# Side-chain swaps in a minibinder against methionine–tRNA ligase

## The target and its site

Methionine–tRNA ligase is the enzyme that attaches methionine to its transfer RNA. The sequence used here may represent a single domain, and the binder is a helical miniprotein of 79 residues.

Target sequence: MEYVDFQTFSKIDLRVGKIIEAEDVPNSRKLIKVIVDLGPLGKRQILSGIKKWYRPEELVGKTVVVVANLKPKKMANLESQGMILMAEEKEGEKPVFIAPIEPVAPGSKIY

Starting binder: DMIVEFLKRQKREALELLAKFNENKGKSPRLYREYGEATVASAKYILAIAEAAGNPALAHLVETVQRIKESVQERLAAQ

Predicted structure:
Amino acid sequence: MEYVDFQTFSKIDLRVGKIIEAEDVPNSRKLIKVIVDLGPLGKRQILSGIKKWYRPEELVGKTVVVVANLKPKKMANLESQGMILMAEEKEGEKPVFIAPIEPVAPGSKIY
Amino acid sequence: DMIVEFLKRQKREALELLAKFNENKGKSPRLYREYGEATVASAKYILAIAEAAGNPALAHLVETVQRIKESVQERLAAQ
């Protein structure tokens, strides 16, 4: 087991977001493209490998947790500008979204 | 193109209704139905204008809005 100190953890910028658009990625079996509203930080295009379990239209309006300072990455000829946190009980099973238990505004910091 | 930009704005409004429809699943059957019906109506409006315009640049928008309409119609019918 490897420990992480608080200063290292503090470098990760975690934010509450709201999905405001979602659609399939052409020619991809795994990716859904979402637009996530991060409030004062603006909107982010994020690609997530959840297509097997989710229809894009059902994601619109969902509250999520985003890694806001992840380096942008090209995926399927599109740019992903962050990462949505997911939980899975066992590898290969349906990933489940993480959200605040009580409502908070998009862009709220998570620590 | 003015028609394309107009329909993009109308699509954003439809997406706001869709968000409210999704948010009301399992909470308020009345609001769920009301937002679902509003989403379908907004989608039908967008599709009618897009068809009348006949602009090939609208193909992706039309496909997306058609999928939203069909998805919401199916979910309302399952109530």
């Amino acid at each position: 087991m490897e420990y992480v100190d608080f200063q290292t953890f503090s470098k990760i910028d975690l934010r509450v977001g709201k999905i405001i658009e979602a659609e399939d990625v052409p020619n991809s079996r795994k990716l859904i493209k979402v637009i996530v509203d991060l409030g004062p930080l603006g909107k982010r295009q994020i690609l997530s490998g959840i297509k097997k379990w989710y229809r894009p239209e059902e994601l619109v309006g969902k509250t999520v947790v985003v890694v806001a300072n992840l380096k942008p990455k090209k995926m399927a000829n599109l740019e992903s500008q962050g990462m949505i946190l997911m939980a899975e009980e066992k590898e290969g099973e349906k990933p489940v979204f993480i959200a605040p238990i009580e409502p908070v505004a998009p862009g709220s910091k998570i620590y | 193109d003015m028609i394309v930009e107009f329909l993009k704005r109308q699509k954003r409004e439809a997406l706001e209704l869709l968000a409210k429809f999704n948010e009301n699943k399992g909470k308020s059957p009345r609001l769920y139905r009301e937002y679902g019906e509003a989403t379908v109506a907004s989608a039908k409006y967008i599709l009618a204008i897009a068809e009348a315009a006949g602009n090939p640049a609208l193909a992706h928008l039309v496909e997306t809005v058609q999928r939203i309409k069909e998805s919401v119609q199916e979910r309302l019918a399952a109530q």

The site is largely acidic. Target strands contribute K18, I20, E21, E23, D24 and G61, a short helix runs from P56 to L59, and loops supply R55 and the hydrophobic V60. The binder meets this surface with helices 1 and 3.

Each trial compares a swap with the parent, the best design up to that point. All structures, and all gains, losses and neutral effects, are computed rather than measured.

## Trial 1: K11Y

Binder K11, in helix 1, only grazes target E21. Swapping it for tyrosine is expected to leave affinity about the same. The ring rests against E21, apparently adding little, and the parent keeps its lysine.

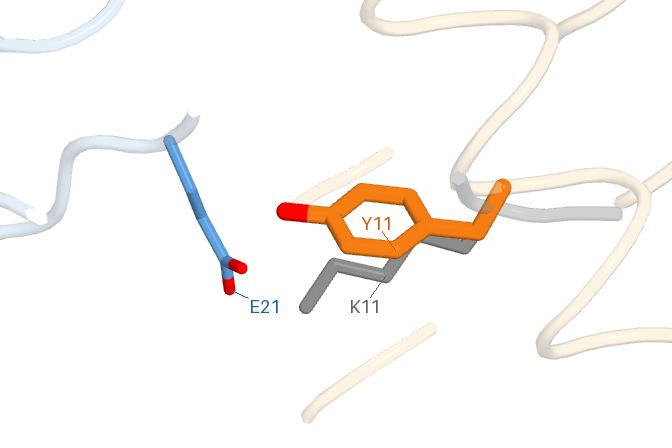
K11Y beside target E21, with the old side chain in gray, the new one in orange and the target in blue. The close-ups each come from a single predicted structure, whose polar contacts are dashed; a bond that most other predictions lack is treated as absent in the text.

## Trial 2: E23S

Serine replaces binder E23, a helix 1 residue that forms a salt bridge with target K18. Predicted affinity hardly moves, and the parent stands. Serine makes no lasting contact, which suggests that the bridge is worth little, as is common for ion pairs exposed to water.

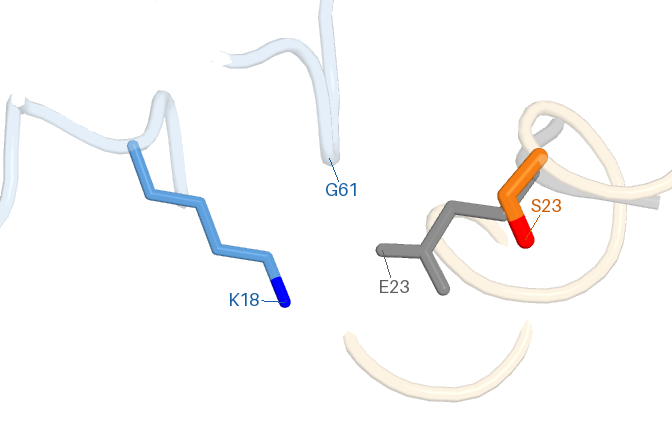
E23S with target K18 and G61.

## Trial 3: L15I

Binder L15, in helix 1, lies against target E21 and V60. Its isomer isoleucine is expected to reduce affinity sharply and is not kept. The variant has no reliable placement on the target. Isoleucine branches closer to the backbone, so it probably cannot reproduce leucine's fit.

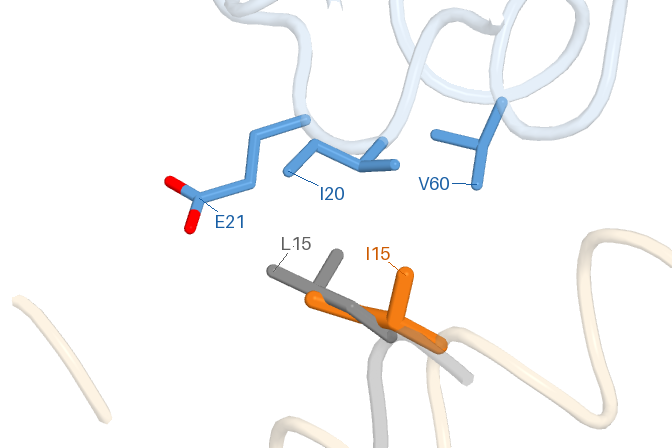
L15I with target I20, E21 and V60.

## Trial 4: S71F

In helix 3, the small binder residue S71 touches target E57. A swap to phenylalanine is expected to enhance affinity greatly, and this design becomes the parent. The ring spans target R55, E57 and E58. Although charged at their tips, these residues have hydrocarbon stems that likely offer it a broad surface to cover.

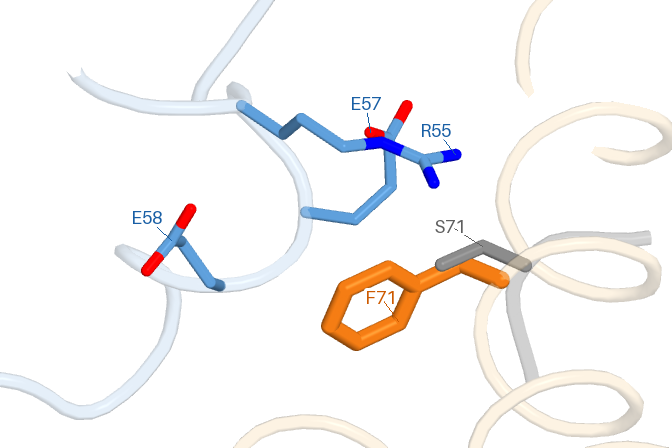
S71F with target R55, E57 and E58.

## Trial 5: E23D

Binder E23, paired with target K18, is shortened to aspartate. No appreciable change in affinity is expected, so glutamate stays. Aspartate retains the charge but loses steady contact, again suggesting that this bridge is dispensable.

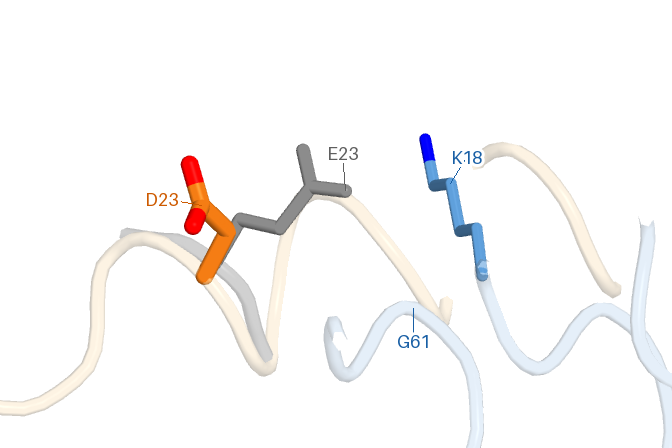
E23D with target K18 and G61.

## Trial 6: I68Y

Tyrosine replaces binder I68, which brushes target E57 from helix 3. Modelled affinity stays level, and the swap is not carried forward. The ring settles against E57 and binder K11 gains a salt bridge to target E21, but binder L18 loses the contact it has with target E57 in the parent. These changes may cancel.

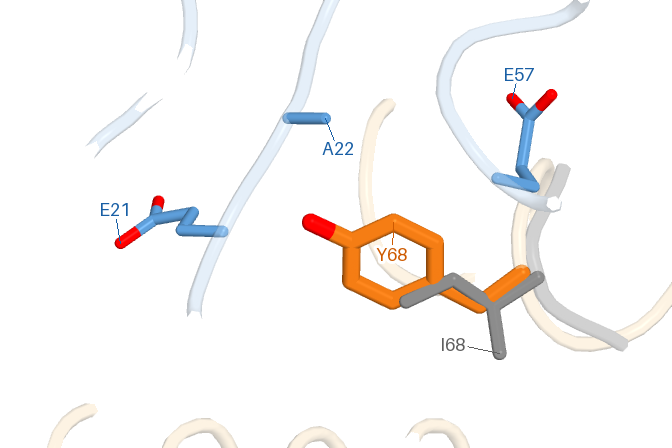
I68Y with target E21, A22 and E57.

## Trial 7: N22T

Binder N22, in helix 1, hydrogen-bonds to the target backbone at E57 and V60 and leans on target E58. With threonine here, a large reduction in affinity is predicted, and asparagine is retained. No dependable binding arrangement emerges. The shorter side chain probably cannot replace an amide that both donates and accepts hydrogen bonds.

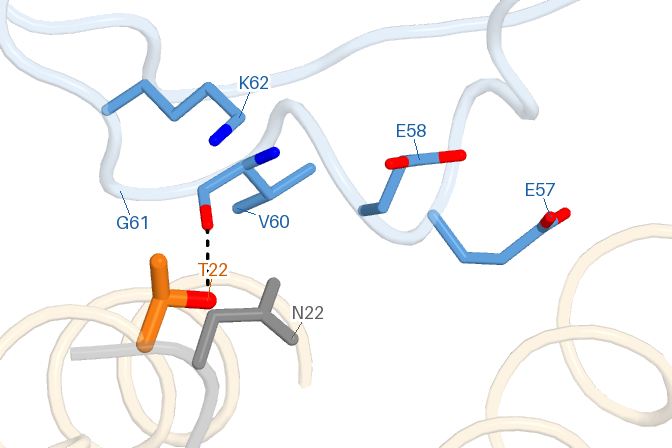
N22T with target E57, E58, V60, G61 and K62.

## Trial 8: L15I

Isoleucine again replaces binder L15 against target E21 and V60, now in the parent carrying F71. The swap is expected to reduce affinity steeply and is discarded. I15 only skims target I20 and V60, while binder E23 picks up a contact with target G61. The improvement in helix 3 seems unable to offset a poor fit in helix 1.

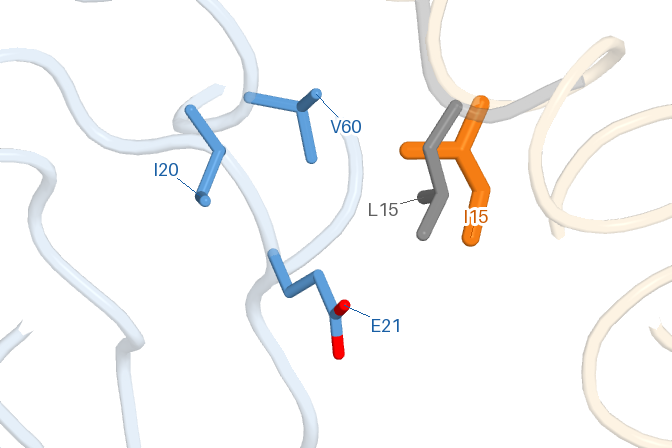
L15I with target I20, E21 and V60.

## Trial 9: N22K

Lysine takes the place of binder N22, which bonds to the backbone of target E57 and V60. Expected affinity falls far below that of the parent, which stands. The variant cannot be placed with confidence. A positive charge might seem suited to this acidic surface, but it apparently cannot substitute for the amide's geometry.

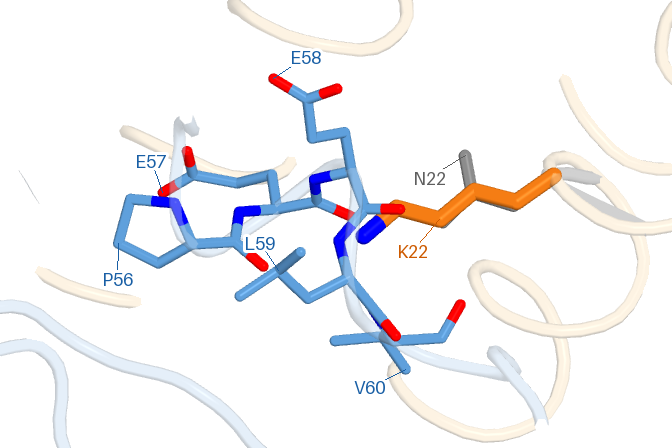
N22K laid onto the earlier design's pose, with target P56, E57, E58, L59 and V60.

## Trial 10: E74G

Binder E74, in helix 3, forms a salt bridge with target R55. Removing its side chain by a swap to glycine is expected to have little effect on affinity, and the parent is unchanged. Glycine has no stable target contact, so this bridge also appears to contribute little.

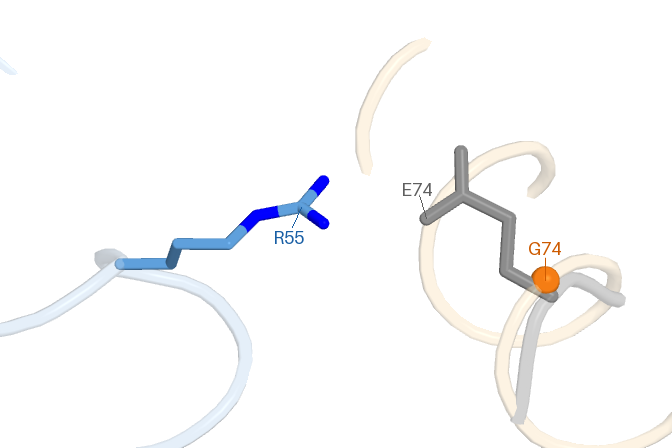
E74G with target R55.

## Trial 11: A19Q

Binder A19, in helix 1, sits against target V60. Glutamine is expected to reduce affinity, so alanine remains. The longer side chain reaches both V60 and G61 of the target, and the contacts alone do not explain the loss. Crowding or partial burial of a polar group may be responsible.

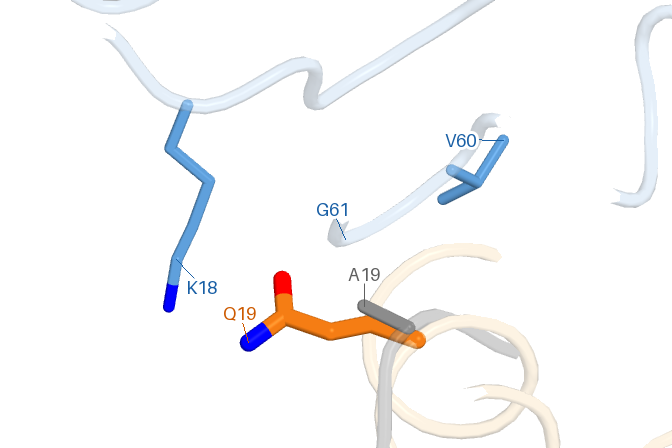
A19Q with target K18, V60 and G61.

## Trial 12: N22Y

Binder N22, with its bonds to the backbone of target E57 and V60, is exchanged for tyrosine. Predicted affinity drops heavily, and the swap is rejected. No convincing complex forms in the model. Since small, charged and aromatic replacements all fare poorly, the position probably needs asparagine's particular reach and bonding pattern.

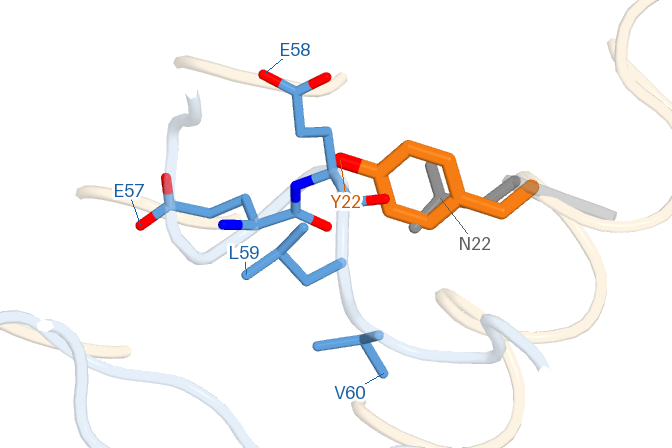
N22Y laid onto the earlier design's pose, with target E57, E58, L59 and V60.

## Trial 13: F71M

Binder F71 covers target R55, E57 and E58. Changing it to methionine is expected to reduce affinity, and phenylalanine stays. Methionine touches the same residues, and binder R75 even gains a salt bridge to target E58. A flat, rigid ring may cover this patch better than a flexible chain.

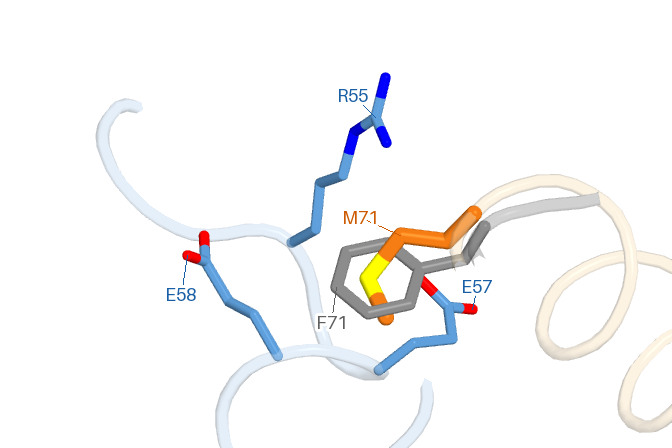
F71M with target R55, E57 and E58.

## Trial 14: L18F

In the parent, binder L18 of helix 1 nestles against target E57 and V60. Phenylalanine brings a large predicted reduction in affinity and is not adopted. The binder's position becomes uncertain, perhaps because the ring is too bulky for the space that leucine fills.

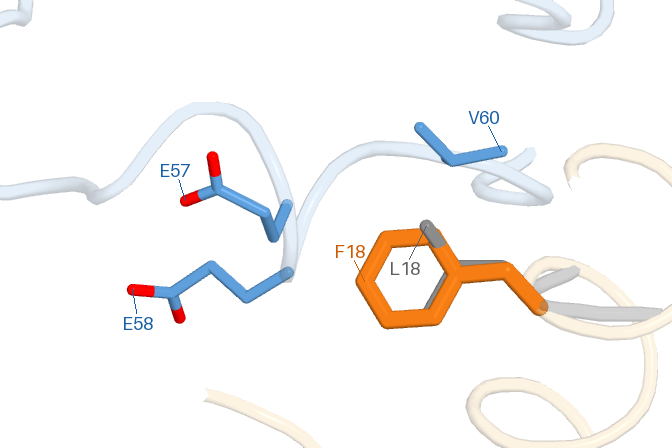
L18F laid onto the earlier design's pose, with target E57, E58 and V60.

## Trial 15: T64K

Binder T64, in helix 3, makes only glancing contact with target E23. Lysine here is expected to enhance affinity, and it joins F71 in the parent. K64 forms a salt bridge with target E21. Its length likely brings a complementary charge to an acidic strand that threonine scarcely reaches.

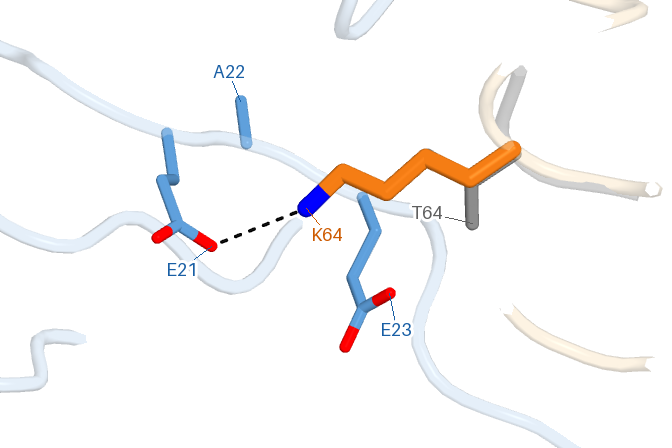
T64K with target E21, A22 and E23.

## Trial 16: L18H

Histidine replaces binder L18 beside target E57 and V60. Affinity is expected to be much reduced, so leucine is kept. Histidine maintains those contacts and adds a hydrogen bond to the E57 backbone, which leaves the loss without an obvious cause. Taken with L18F, it suggests that an aliphatic side chain fits here better than a ring.

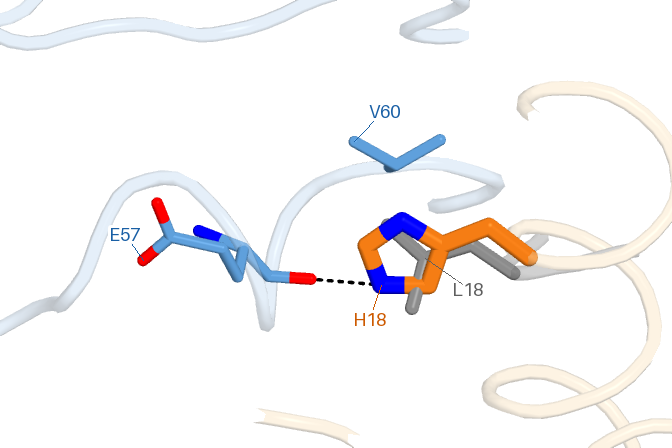
L18H with target E57 and V60.

## Trial 17: K11Y

Binder K11, still at the fringe of target E21, is swapped for tyrosine in the parent carrying F71 and K64. This time the swap is expected to enhance affinity, and it is carried forward. Y11 both lies against E21 and hydrogen-bonds to it, a bond absent in trial 1. Binder K64 may hold the glutamate in a suitable position, although its influence is not separated from that of F71.

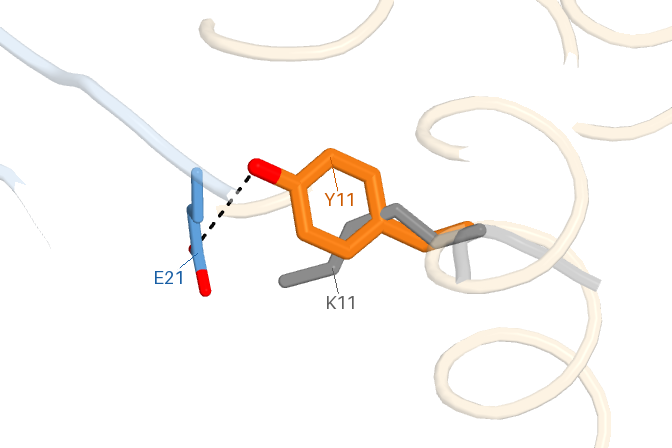
K11Y with target E21.

## Trial 18: Y11W

Tryptophan replaces binder Y11, the hydrogen-bonding partner of target E21. A reduction in affinity is predicted, and tyrosine remains. W11 hardly reaches E21, and binder K64 loses its contact with target E23. The larger ring lacks tyrosine's hydroxyl and may also disturb its neighbors.

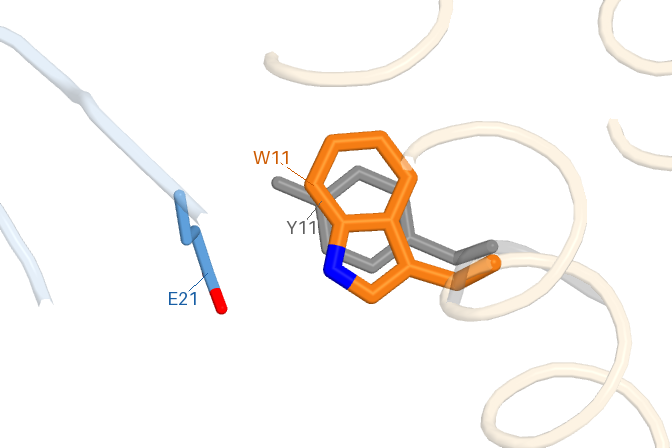
Y11W with target E21.

## Trial 19: L15D

Binder L15, resting on target E21 and V60, becomes aspartate. This is expected to reduce affinity severely, and the parent is retained. The variant finds no well-defined position on the target. Aspartate probably both removes hydrophobic cover from V60 and repels E21.

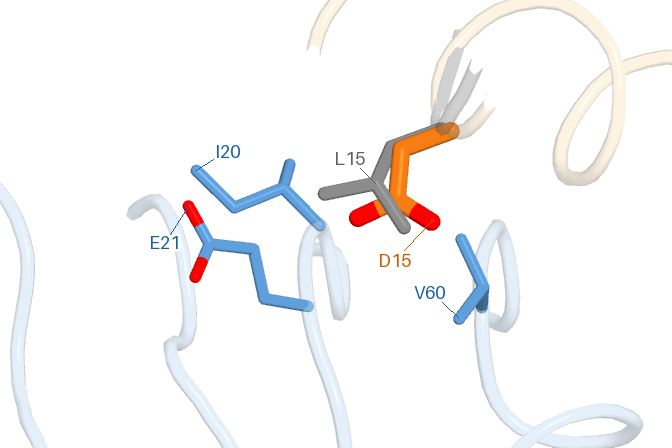
L15D with target I20, E21 and V60.

## The final design: K11Y, T64K and S71F

The best design is the one from trial 17, which combines K11Y, T64K and S71F. Together these swaps are expected to enhance affinity greatly over the start.

Final binder: DMIVEFLKRQYREALELLAKFNENKGKSPRLYREYGEATVASAKYILAIAEAAGNPALAHLVEKVQRIKEFVQERLAAQ

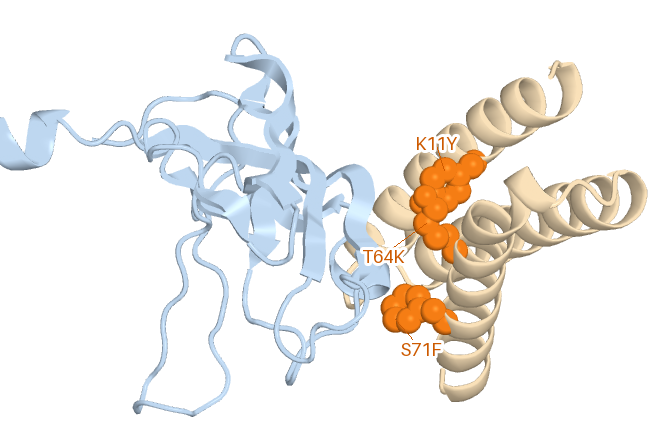
The final complex, with the target in pale blue, the binder in pale orange and the side chains changed by K11Y, T64K and S71F as orange spheres.

## What the target wants from a binder

The predictions favor a closely fitted helix 1 around target V60. Binder positions 15 and 18 prefer leucine, position 19 prefers the small alanine to glutamine, and position 22 calls for asparagine bonded to the target backbone.

Around this core, they favor an aromatic ring at binder position 71, lying across target R55, E57 and E58. They also favor lysine at 64 and, with those swaps present, tyrosine at 11, both engaging target E21. Binder H60 bonds to target E23, and binder R67 pairs with target D24 and E57 in the final model, but neither is tested by a swap. The salt bridges from binder E23 and E74 each appear dispensable, and tyrosine at 68 offers no clear gain.

The changes to avoid, on these predictions, are isoleucine or a negative charge at binder position 15, rings at 18, polar bulk at 19 and loss of the amide at 22. Tryptophan at 11 and methionine at 71 carry smaller penalties. Near target V60, preserving shape and backbone hydrogen bonds appears to matter more than adding contacts.